Designing a nanobody against 6-carboxy-5,6,7,8-tetrahydropterin synthase

The target is bacterial 6-carboxy-5,6,7,8-tetrahydropterin synthase: MKFELKQHFQIESARFLPHLPASHPCSRMHGHSFKLILTLVGDLDPKIGWVIDYNDIQAVMKPFLDQIDHRVLNEVPGLENPTSELLAKWLYDKARPVLPTLVKVTVAETPATECSYPVI

The starting nanobody, numbered sequentially along its chain, is: EVQLVESGGGLVQPGGSLTLSCAASGFISNIAITAWYRQAPGKKRELVAGISRLGVTKYMDSVKGRFTISRDNAKNSVYLQMNSLRAEDTAVYYCATLRFLRHGIEEVWGQGTLVTVSS

Predicted starting complex, target first:
């Protein structure tokens, strides 16, 4: 029996998008309060009855979040072009090996829009 | 509070050079990015060049190879070296910073410095 868990995080990050023309409004240097949502899917532990301890998700994710929170994303290896899509992929690729139940990362740069990776 | 003071603008002939300076003062901790923008009359403000604290840079295509952005952390200053100036480089140049607060991000702008390139 599969259950879905969502763990929310928030970071403050700055970026510029290197491949947009200078006249484009989004070519400006920008700061965002990004909302990050990890979606995990798994079976219950047969003894405890949960999928995973939320505190363990938070502890495992801290070193990855420390690389991007209060940082200029363009300075992070692998985020030289830090679109919301590539940030979602970067975080998924970093987290998946240590969170095998992780199925999706969602990045929202505003409350109105979000981007998820991968597509299921 | 952060204040930015631009200097180095002026009148120059085509092919000439100028160095713009942006000096930051006040609460300057956690400045993440400093950038130069320009605005010609009747046009939108556009990014010219930017530099992060660790030295990652961006340049608009038309200034690549002619302009160089640099920083001097000891003086809390960012410079724009402008070489091979052209008439289309005529604009008011603005320095702006992005800095992290405990909660949120602050954008601060200078007053601008005029660069005129004419024969």
């Amino acid at each position: 029996m599969k259950f879905e868990l969502k763990q929310h995080f928030q970071i403050e990050s700055a970026r510029f998008l290197p491949h947009l023309p200078a006249s484009h409004p989004c070519s400006r240097m920008h700061g965002h309060s990004f909302k990050l949502i990890l979606t995990l899917v798994g079976d219950l532990d047969p003894k405890i009855g949960w999928v995973i301890d939320y505190n363990d998700i938070q502890a495992v994710m801290k070193p990855f979040l420390d690389q991007i929170d209060h940082r200029v994303l363009n300075e992070v290896p692998g985020l030289e072009n830090p679109t919301s899509e590539l940030l979602a992929k970067w975080l998924y690729d970093k987290a998946r090996p240590v969170l095998p139940t992780l199925v999706k990362v969602t990045v929202a740069e505003t409350p109105a829009t979000e981007c998820s990776y991968p597509v299921i | 509070e952060v204040q930015l003071v631009e200097s180095g603008g002026g009148l120059v002939q085509p092919g000439g050079s100028l160095t713009l300076s942006c000096a930051a003062s006040g609460f300057i901790s956690n400045i993440a990015i400093t950038a130069w923008y320009r605005q010609a009359p009747g046009k939108k403000r556009e990014l010219v060049a930017g530099i992060s604290r660790l030295g990652v840079t961006k340049y608009m295509d038309s200034v690549k190879g002619r302009f160089t952005i640099s920083r001097d952390n000891a003086k809390n200053s960012v410079y724009l070296q402008m070489n091979s100036l052209r008439a289309e480089d005529t604009a008011v140049y603005y320095c702006a910073t992005l800095r992290f607060l405990r909660h949120g991000i602050e954008e601060v702008w200078g007053q601008g410095t005029l660069v005129t390139v004419s024969s």

Every structure and outcome here is a computer prediction rather than a measurement.

Is the I33M, F100L candidate predicted to bind the target more tightly than the starting nanobody?

Result: Yes, more tightly. Binder position 33 still meets target Phe16, Met29 and Val72, and binder position 100 still meets target Ser13, Ala14, His70 and Arg71. The new hydrophobic shapes may fit better, though neither earns separate credit. This becomes the parent sequence, on which further changes are made.

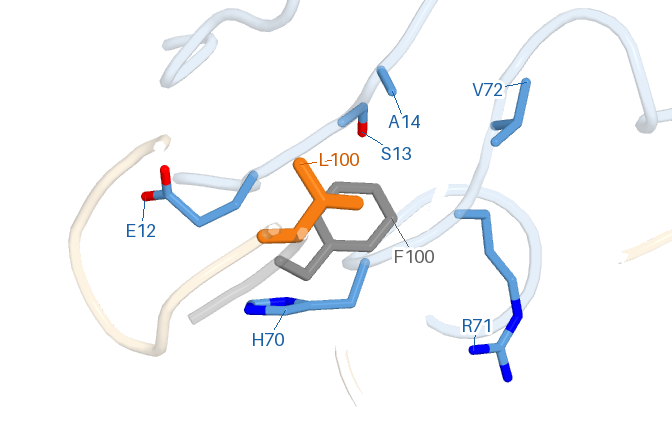
F100L is shown with the old side chain gray, the new one orange, and target Ser13, Ala14, His70 and Arg71 among the residues in blue. Throughout, dashed lines are the polar contacts of just the one model drawn; the discussion ignores those that don't recur across predictions.

Is the I105L candidate a poorer predicted binder than the parent sequence?

Result: Yes, a poorer one, so Ile105 stays. Both side chains rest against target Gly31 and His32, and the binder even gains contacts elsewhere. The contacts do not explain the decline; perhaps isoleucine's branching fits better.

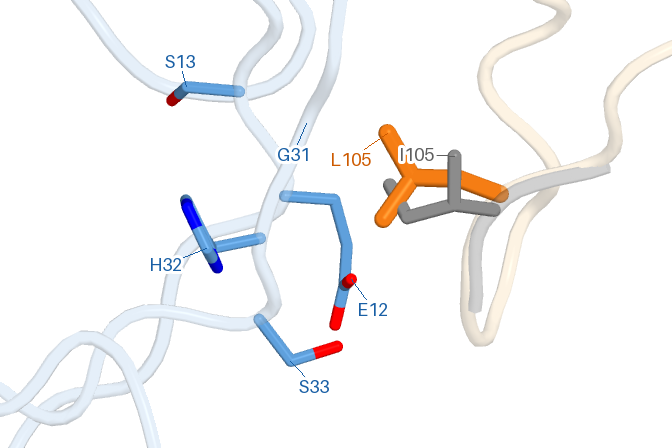
I105L is shown beside target Gly31 and His32.

Suppose T34R, L54Y and L98P are present. Would we expect a poorer binder?

Result: Yes, a far poorer one, with no reliable placement on the target. The parent's Leu98 lies against target Ala14, Met29 and His30. Proline could remove that packing and distort the CDR3 loop, but the other changes may share the blame.

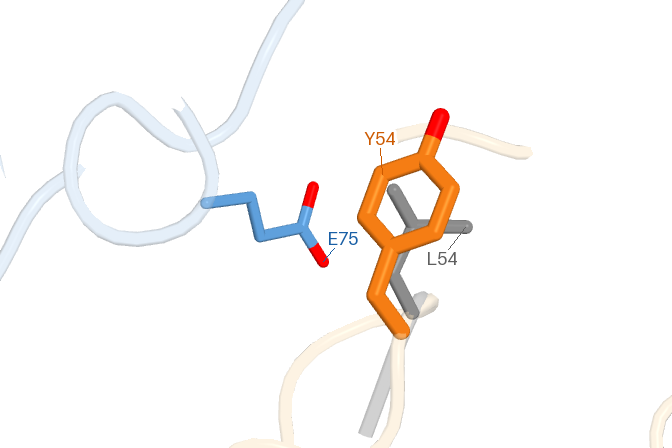
L54Y, laid onto the parent's pose, is shown with target Glu75.

Do A35L and I105V compromise predicted recognition of the target?

Result: Yes, severely, and the binding position becomes uncertain. The binder's small Ala35 already reaches target Met29, so leucine may crowd it, while valine at 105 offers less surface to target Gly31 and His32. Either could be responsible.

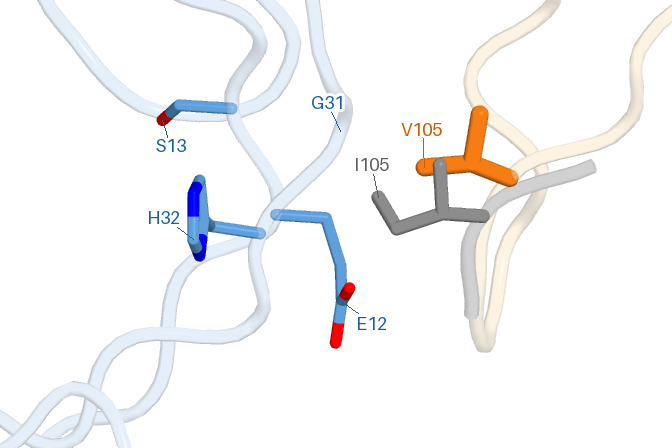
I105V is shown with target Glu12, Ser13, Gly31 and His32.

How does the I28T, R102L, H103Y candidate fare against the target compared with the parent sequence?

Result: It is predicted to fare better, and all three changes carry forward. Before and after, binder position 28 makes no lasting contact, 102 grazes target Glu12 and His70, and 103 grazes Glu12. These contacts leave the gain unexplained.

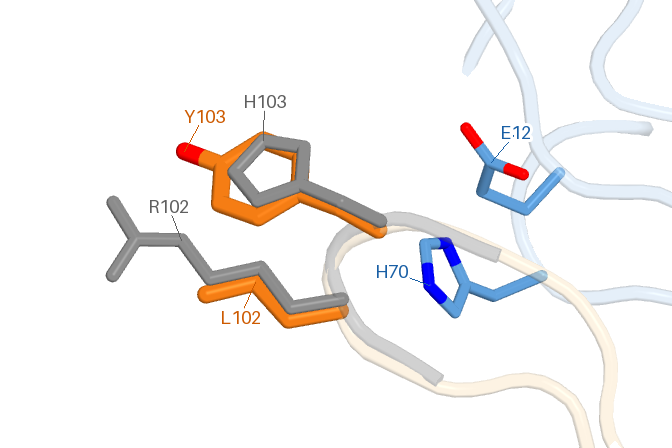
R102L and H103Y are shown with target Glu12 and His70.

Is the L100Y candidate expected to bind more tightly than the parent sequence?

Result: No, far less tightly. Tyrosine adds hydrogen bonds to the backbone of target Arg71 and Val72, yet binder positions 100 and 98 both lose target Ala14. The longer, rigid side chain probably disturbs a fit worth more than the new bonds.

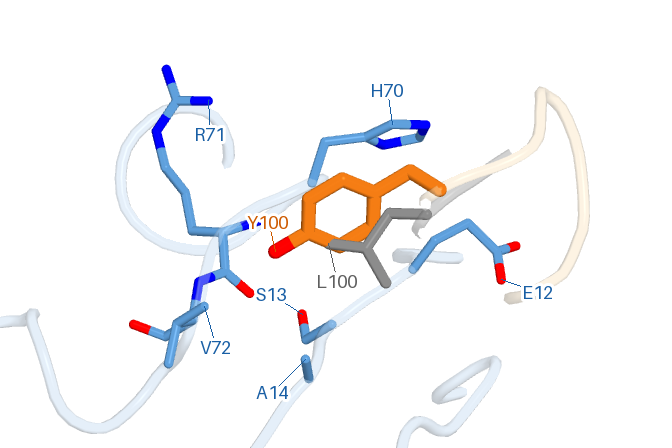
L100Y is shown with target Ala14, His70, Arg71 and Val72.

Is the S29D candidate a poorer binder than the parent sequence?

Result: No, it is predicted to be equivalent, and it is not adopted. Neither side chain at this CDR1 position steadily engages the target, so the added charge presumably has little to act on.

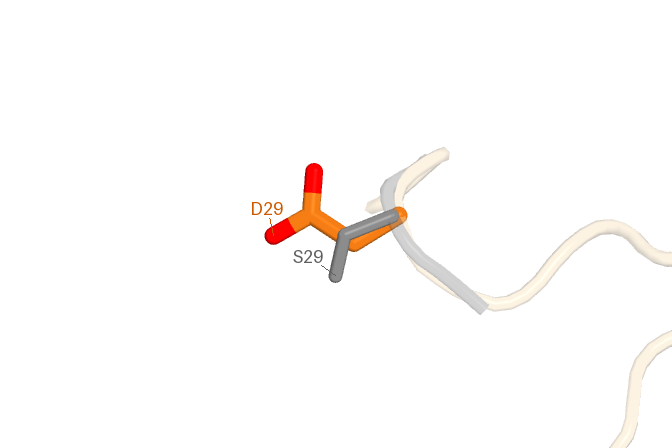
S29D is shown with no target residue near enough to draw.

Suppose L54R is present. Would predicted binding weaken?

Result: No, it is about as good as before, and Leu54 stays. Both residues lie against target Glu75 and hydrogen-bond to it through their backbone. Arginine gains no salt bridge, a reminder that neighbouring opposite charges need not pair.

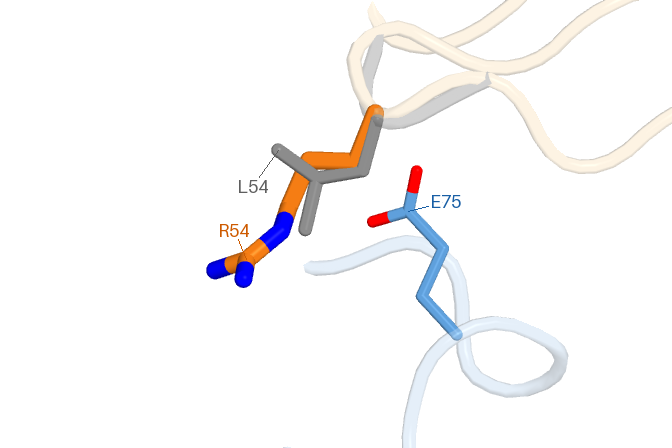
L54R is shown beside target Glu75.

Do I51E, L54P and V56L compromise recognition of the target?

Result: Yes, predicted recognition suffers greatly. Proline has no backbone NH to donate, and binder position 54 loses both its hydrogen bond and its packing with target Glu75. That is a plausible cause, although binder position 56 also trades target Phe16 for Asn74, and Glu51 brings a charge near target Met29.

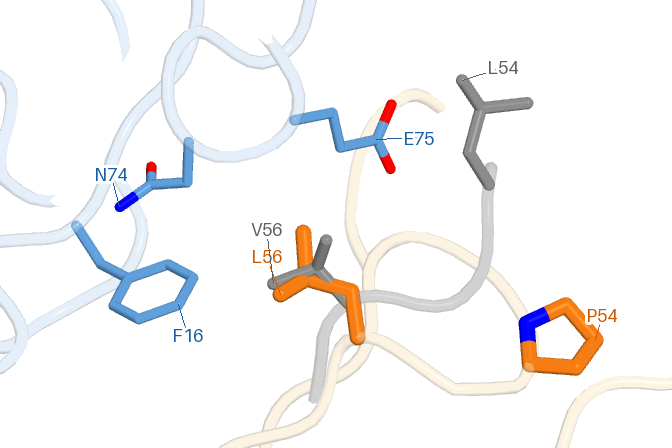
V56L and L54P are shown with target Phe16, Asn74 and Glu75.

How does the L54D, L100F, Y103N candidate compare with the parent sequence?

Result: It is predicted to fare worse. Binder Asp54 keeps the backbone bond but puts a negative charge beside target Glu75, suggesting repulsion. Binder Phe100 retains leucine's partners and adds target Glu12, while binder Met33 and Leu98 lose target Ala14. The changes cannot be weighed separately.

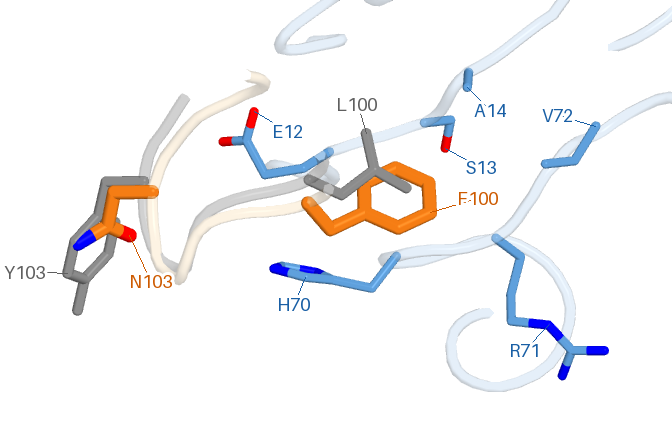
L100F and Y103N are shown with target Glu12, Ala14 and His70.

Is the S52H, L100N candidate predicted to bind more tightly than the parent sequence?

Result: No, far less tightly, and no dependable bound arrangement emerges. The parent's Ser52 sits against target Val72 and hydrogen-bonds to Glu75. Histidine may be too large there, and asparagine may be too polar to replace Leu100.

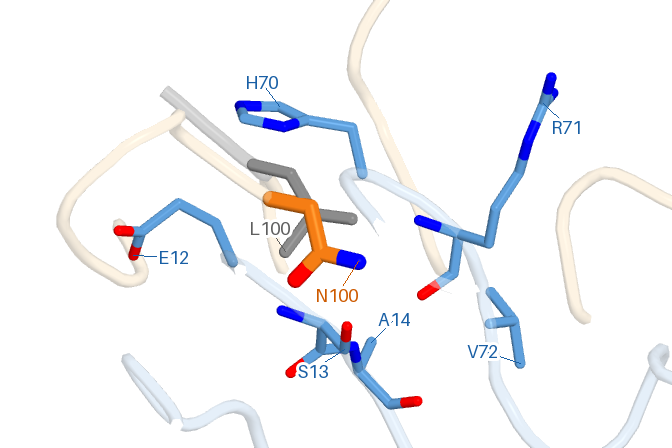
L100N, laid onto the parent's pose, is shown with target Ala14, His70 and Arg71.

Is the G50A candidate a poorer predicted binder than the parent sequence?

Result: No, an equivalent one, and the parent is kept. Binder Gly50 only brushes target Met29, and alanine makes no lasting contact, so its methyl group apparently adds little.

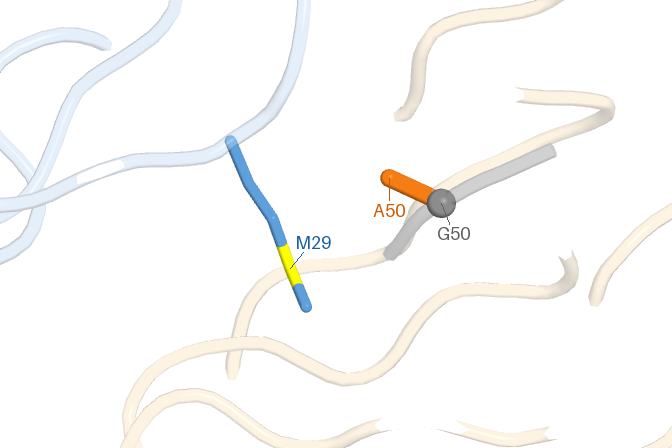
G50A is shown with target Met29.

Suppose S52V and L100I are present. Would we expect a poorer binder?

Result: Yes, a poorer one. Binder Val52 retains serine's packing but has no hydroxyl to bond with target Glu75. Binder Ile100 gains target Glu12 while losing Ser13 and Arg71. Either loss could account for the decline.

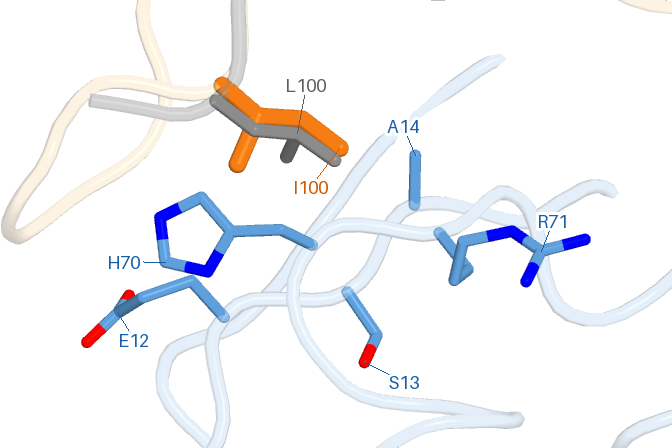
L100I is shown with target Glu12, Ser13, Ala14, His70 and Arg71.

Do G50A, S52R and L100W compromise predicted recognition?

Result: Yes, severely, and the nanobody cannot be placed with confidence. Since G50A alone is neutral, suspicion falls on the bulky arginine and tryptophan, which may overfill sites that accommodate serine and leucine.

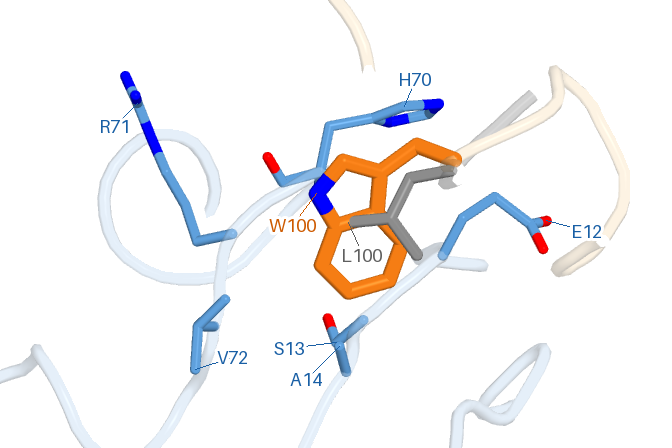
L100W, laid onto the parent's pose, is shown with target Ala14, His70 and Arg71.

How does the A32M, L98Q candidate fare relative to the parent sequence?

Result: It is predicted to fare far worse, without a trustworthy bound structure. Glutamine puts a polar amide where binder Leu98 meets target Ala14 and His30, and methionine adds bulk near target Ala14 and Val72. Either might disrupt this patch.

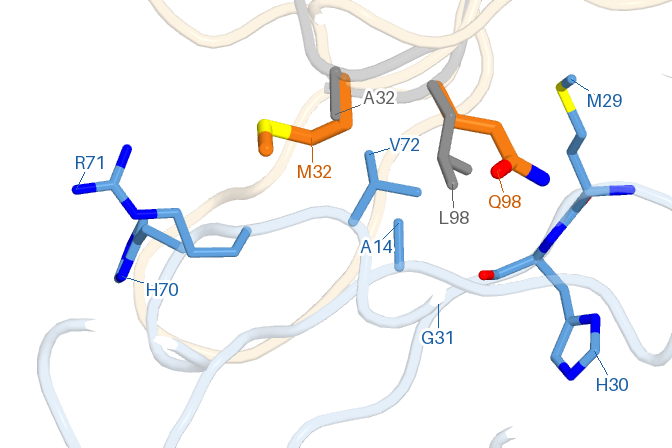
A32M and L98Q, laid onto the parent's pose, are shown with target Ala14, His30 and Val72.

Is the T34V, I51V, L54I candidate expected to bind more tightly than the parent sequence?

Result: No, far less tightly, and its placement is unresolved. The parent's Thr34 and Ile51 only skim target Met29, and isoleucine at 54 could in principle keep the backbone bond to target Glu75. The contacts offer no clear explanation; altered loop shape is one possibility.

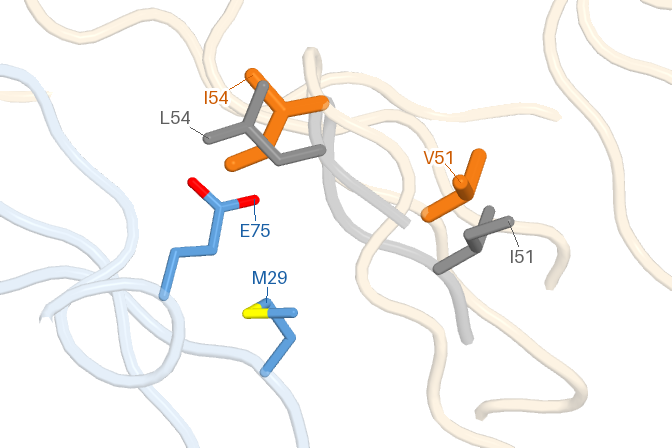
L54I and I51V are shown with target Met29 and Glu75.

Is the G50L candidate a poorer binder than the parent sequence?

Result: No, it is predicted to be far better, and it becomes the parent sequence. Where glycine hardly reaches target Met29, leucine presses against both Met29 and Phe16, apparently filling a hydrophobic gap that alanine is too short to span. Binder Met33 gives up target Phe16, while binder Leu98 gains target Met29 and binder Lys58 now hydrogen-bonds to the backbone of target Ser27.

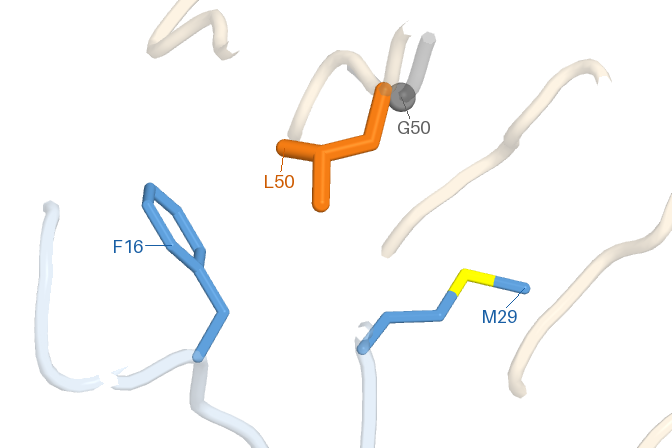
G50L is shown with target Phe16 and Met29.

Suppose L102Q and Y103I are present. Would predicted binding weaken?

Result: No, it is about as good as before, and neither change is kept. Binder position 102 bonds to target His70 through its backbone, which glutamine also supplies, and position 103 remains at the fringe of target Glu12.

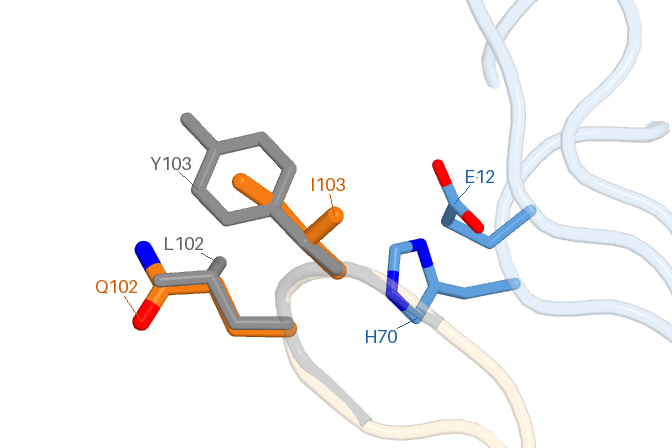
L102Q and Y103I are shown with target Glu12 and His70.

Do T34R, K58S and E107W compromise predicted recognition?

Result: Yes, greatly, leaving no convincing model of the complex. Serine is probably too short to replace binder Lys58 against target Phe16 and Ser27, while arginine and tryptophan add bulk near target Met29. No single cause is isolated.

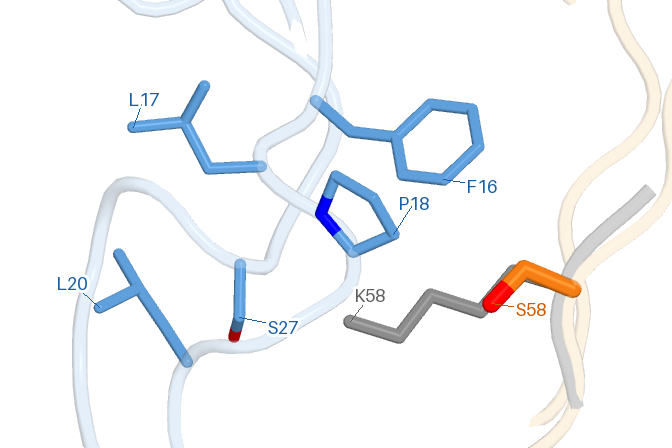
K58S, laid onto the parent's pose, is shown with target Phe16 and Ser27.

The best design overall carries I28T, I33M, G50L, F100L, R102L and H103Y, and is predicted to bind far better than the start, with a confidently modelled interface: EVQLVESGGGLVQPGGSLTLSCAASGFTSNIAMTAWYRQAPGKKRELVALISRLGVTKYMDSVKGRFTISRDNAKNSVYLQMNSLRAEDTAVYYCATLRLLLYGIEEVWGQGTLVTVSS

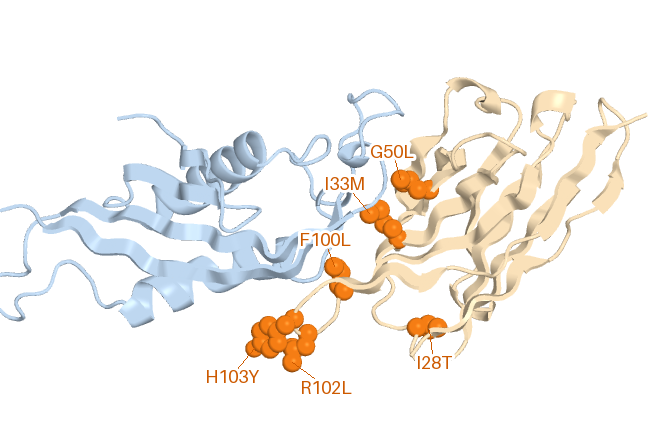
The final complex is shown with the target pale blue, the binder pale orange and side chains that differ from the start as orange spheres.

What does this target want from a binder? The predictions favor hydrophobic cover over target Phe16 and Met29, most clearly from binder Leu50, with Met33, Ala35, Val56 and Leu98 around it. In CDR3 they favor leucine over tyrosine at 100, against target Ala14 and His70, and isoleucine over leucine at 105, against target Gly31 and His32.

The favored design also keeps polar anchors: a small hydroxyl at binder position 52 and the backbone at 53 and 54 for target Glu75, the CDR3 backbone for target His70 and Glu12, and binder Lys58 for target Ser27. Binder positions 29, 54, 102 and 103 tolerate some variety. On the weaker evidence of combined changes, the predictions disfavor proline or aspartate at 54, proline or glutamine at 98, and added bulk at 35 or 52.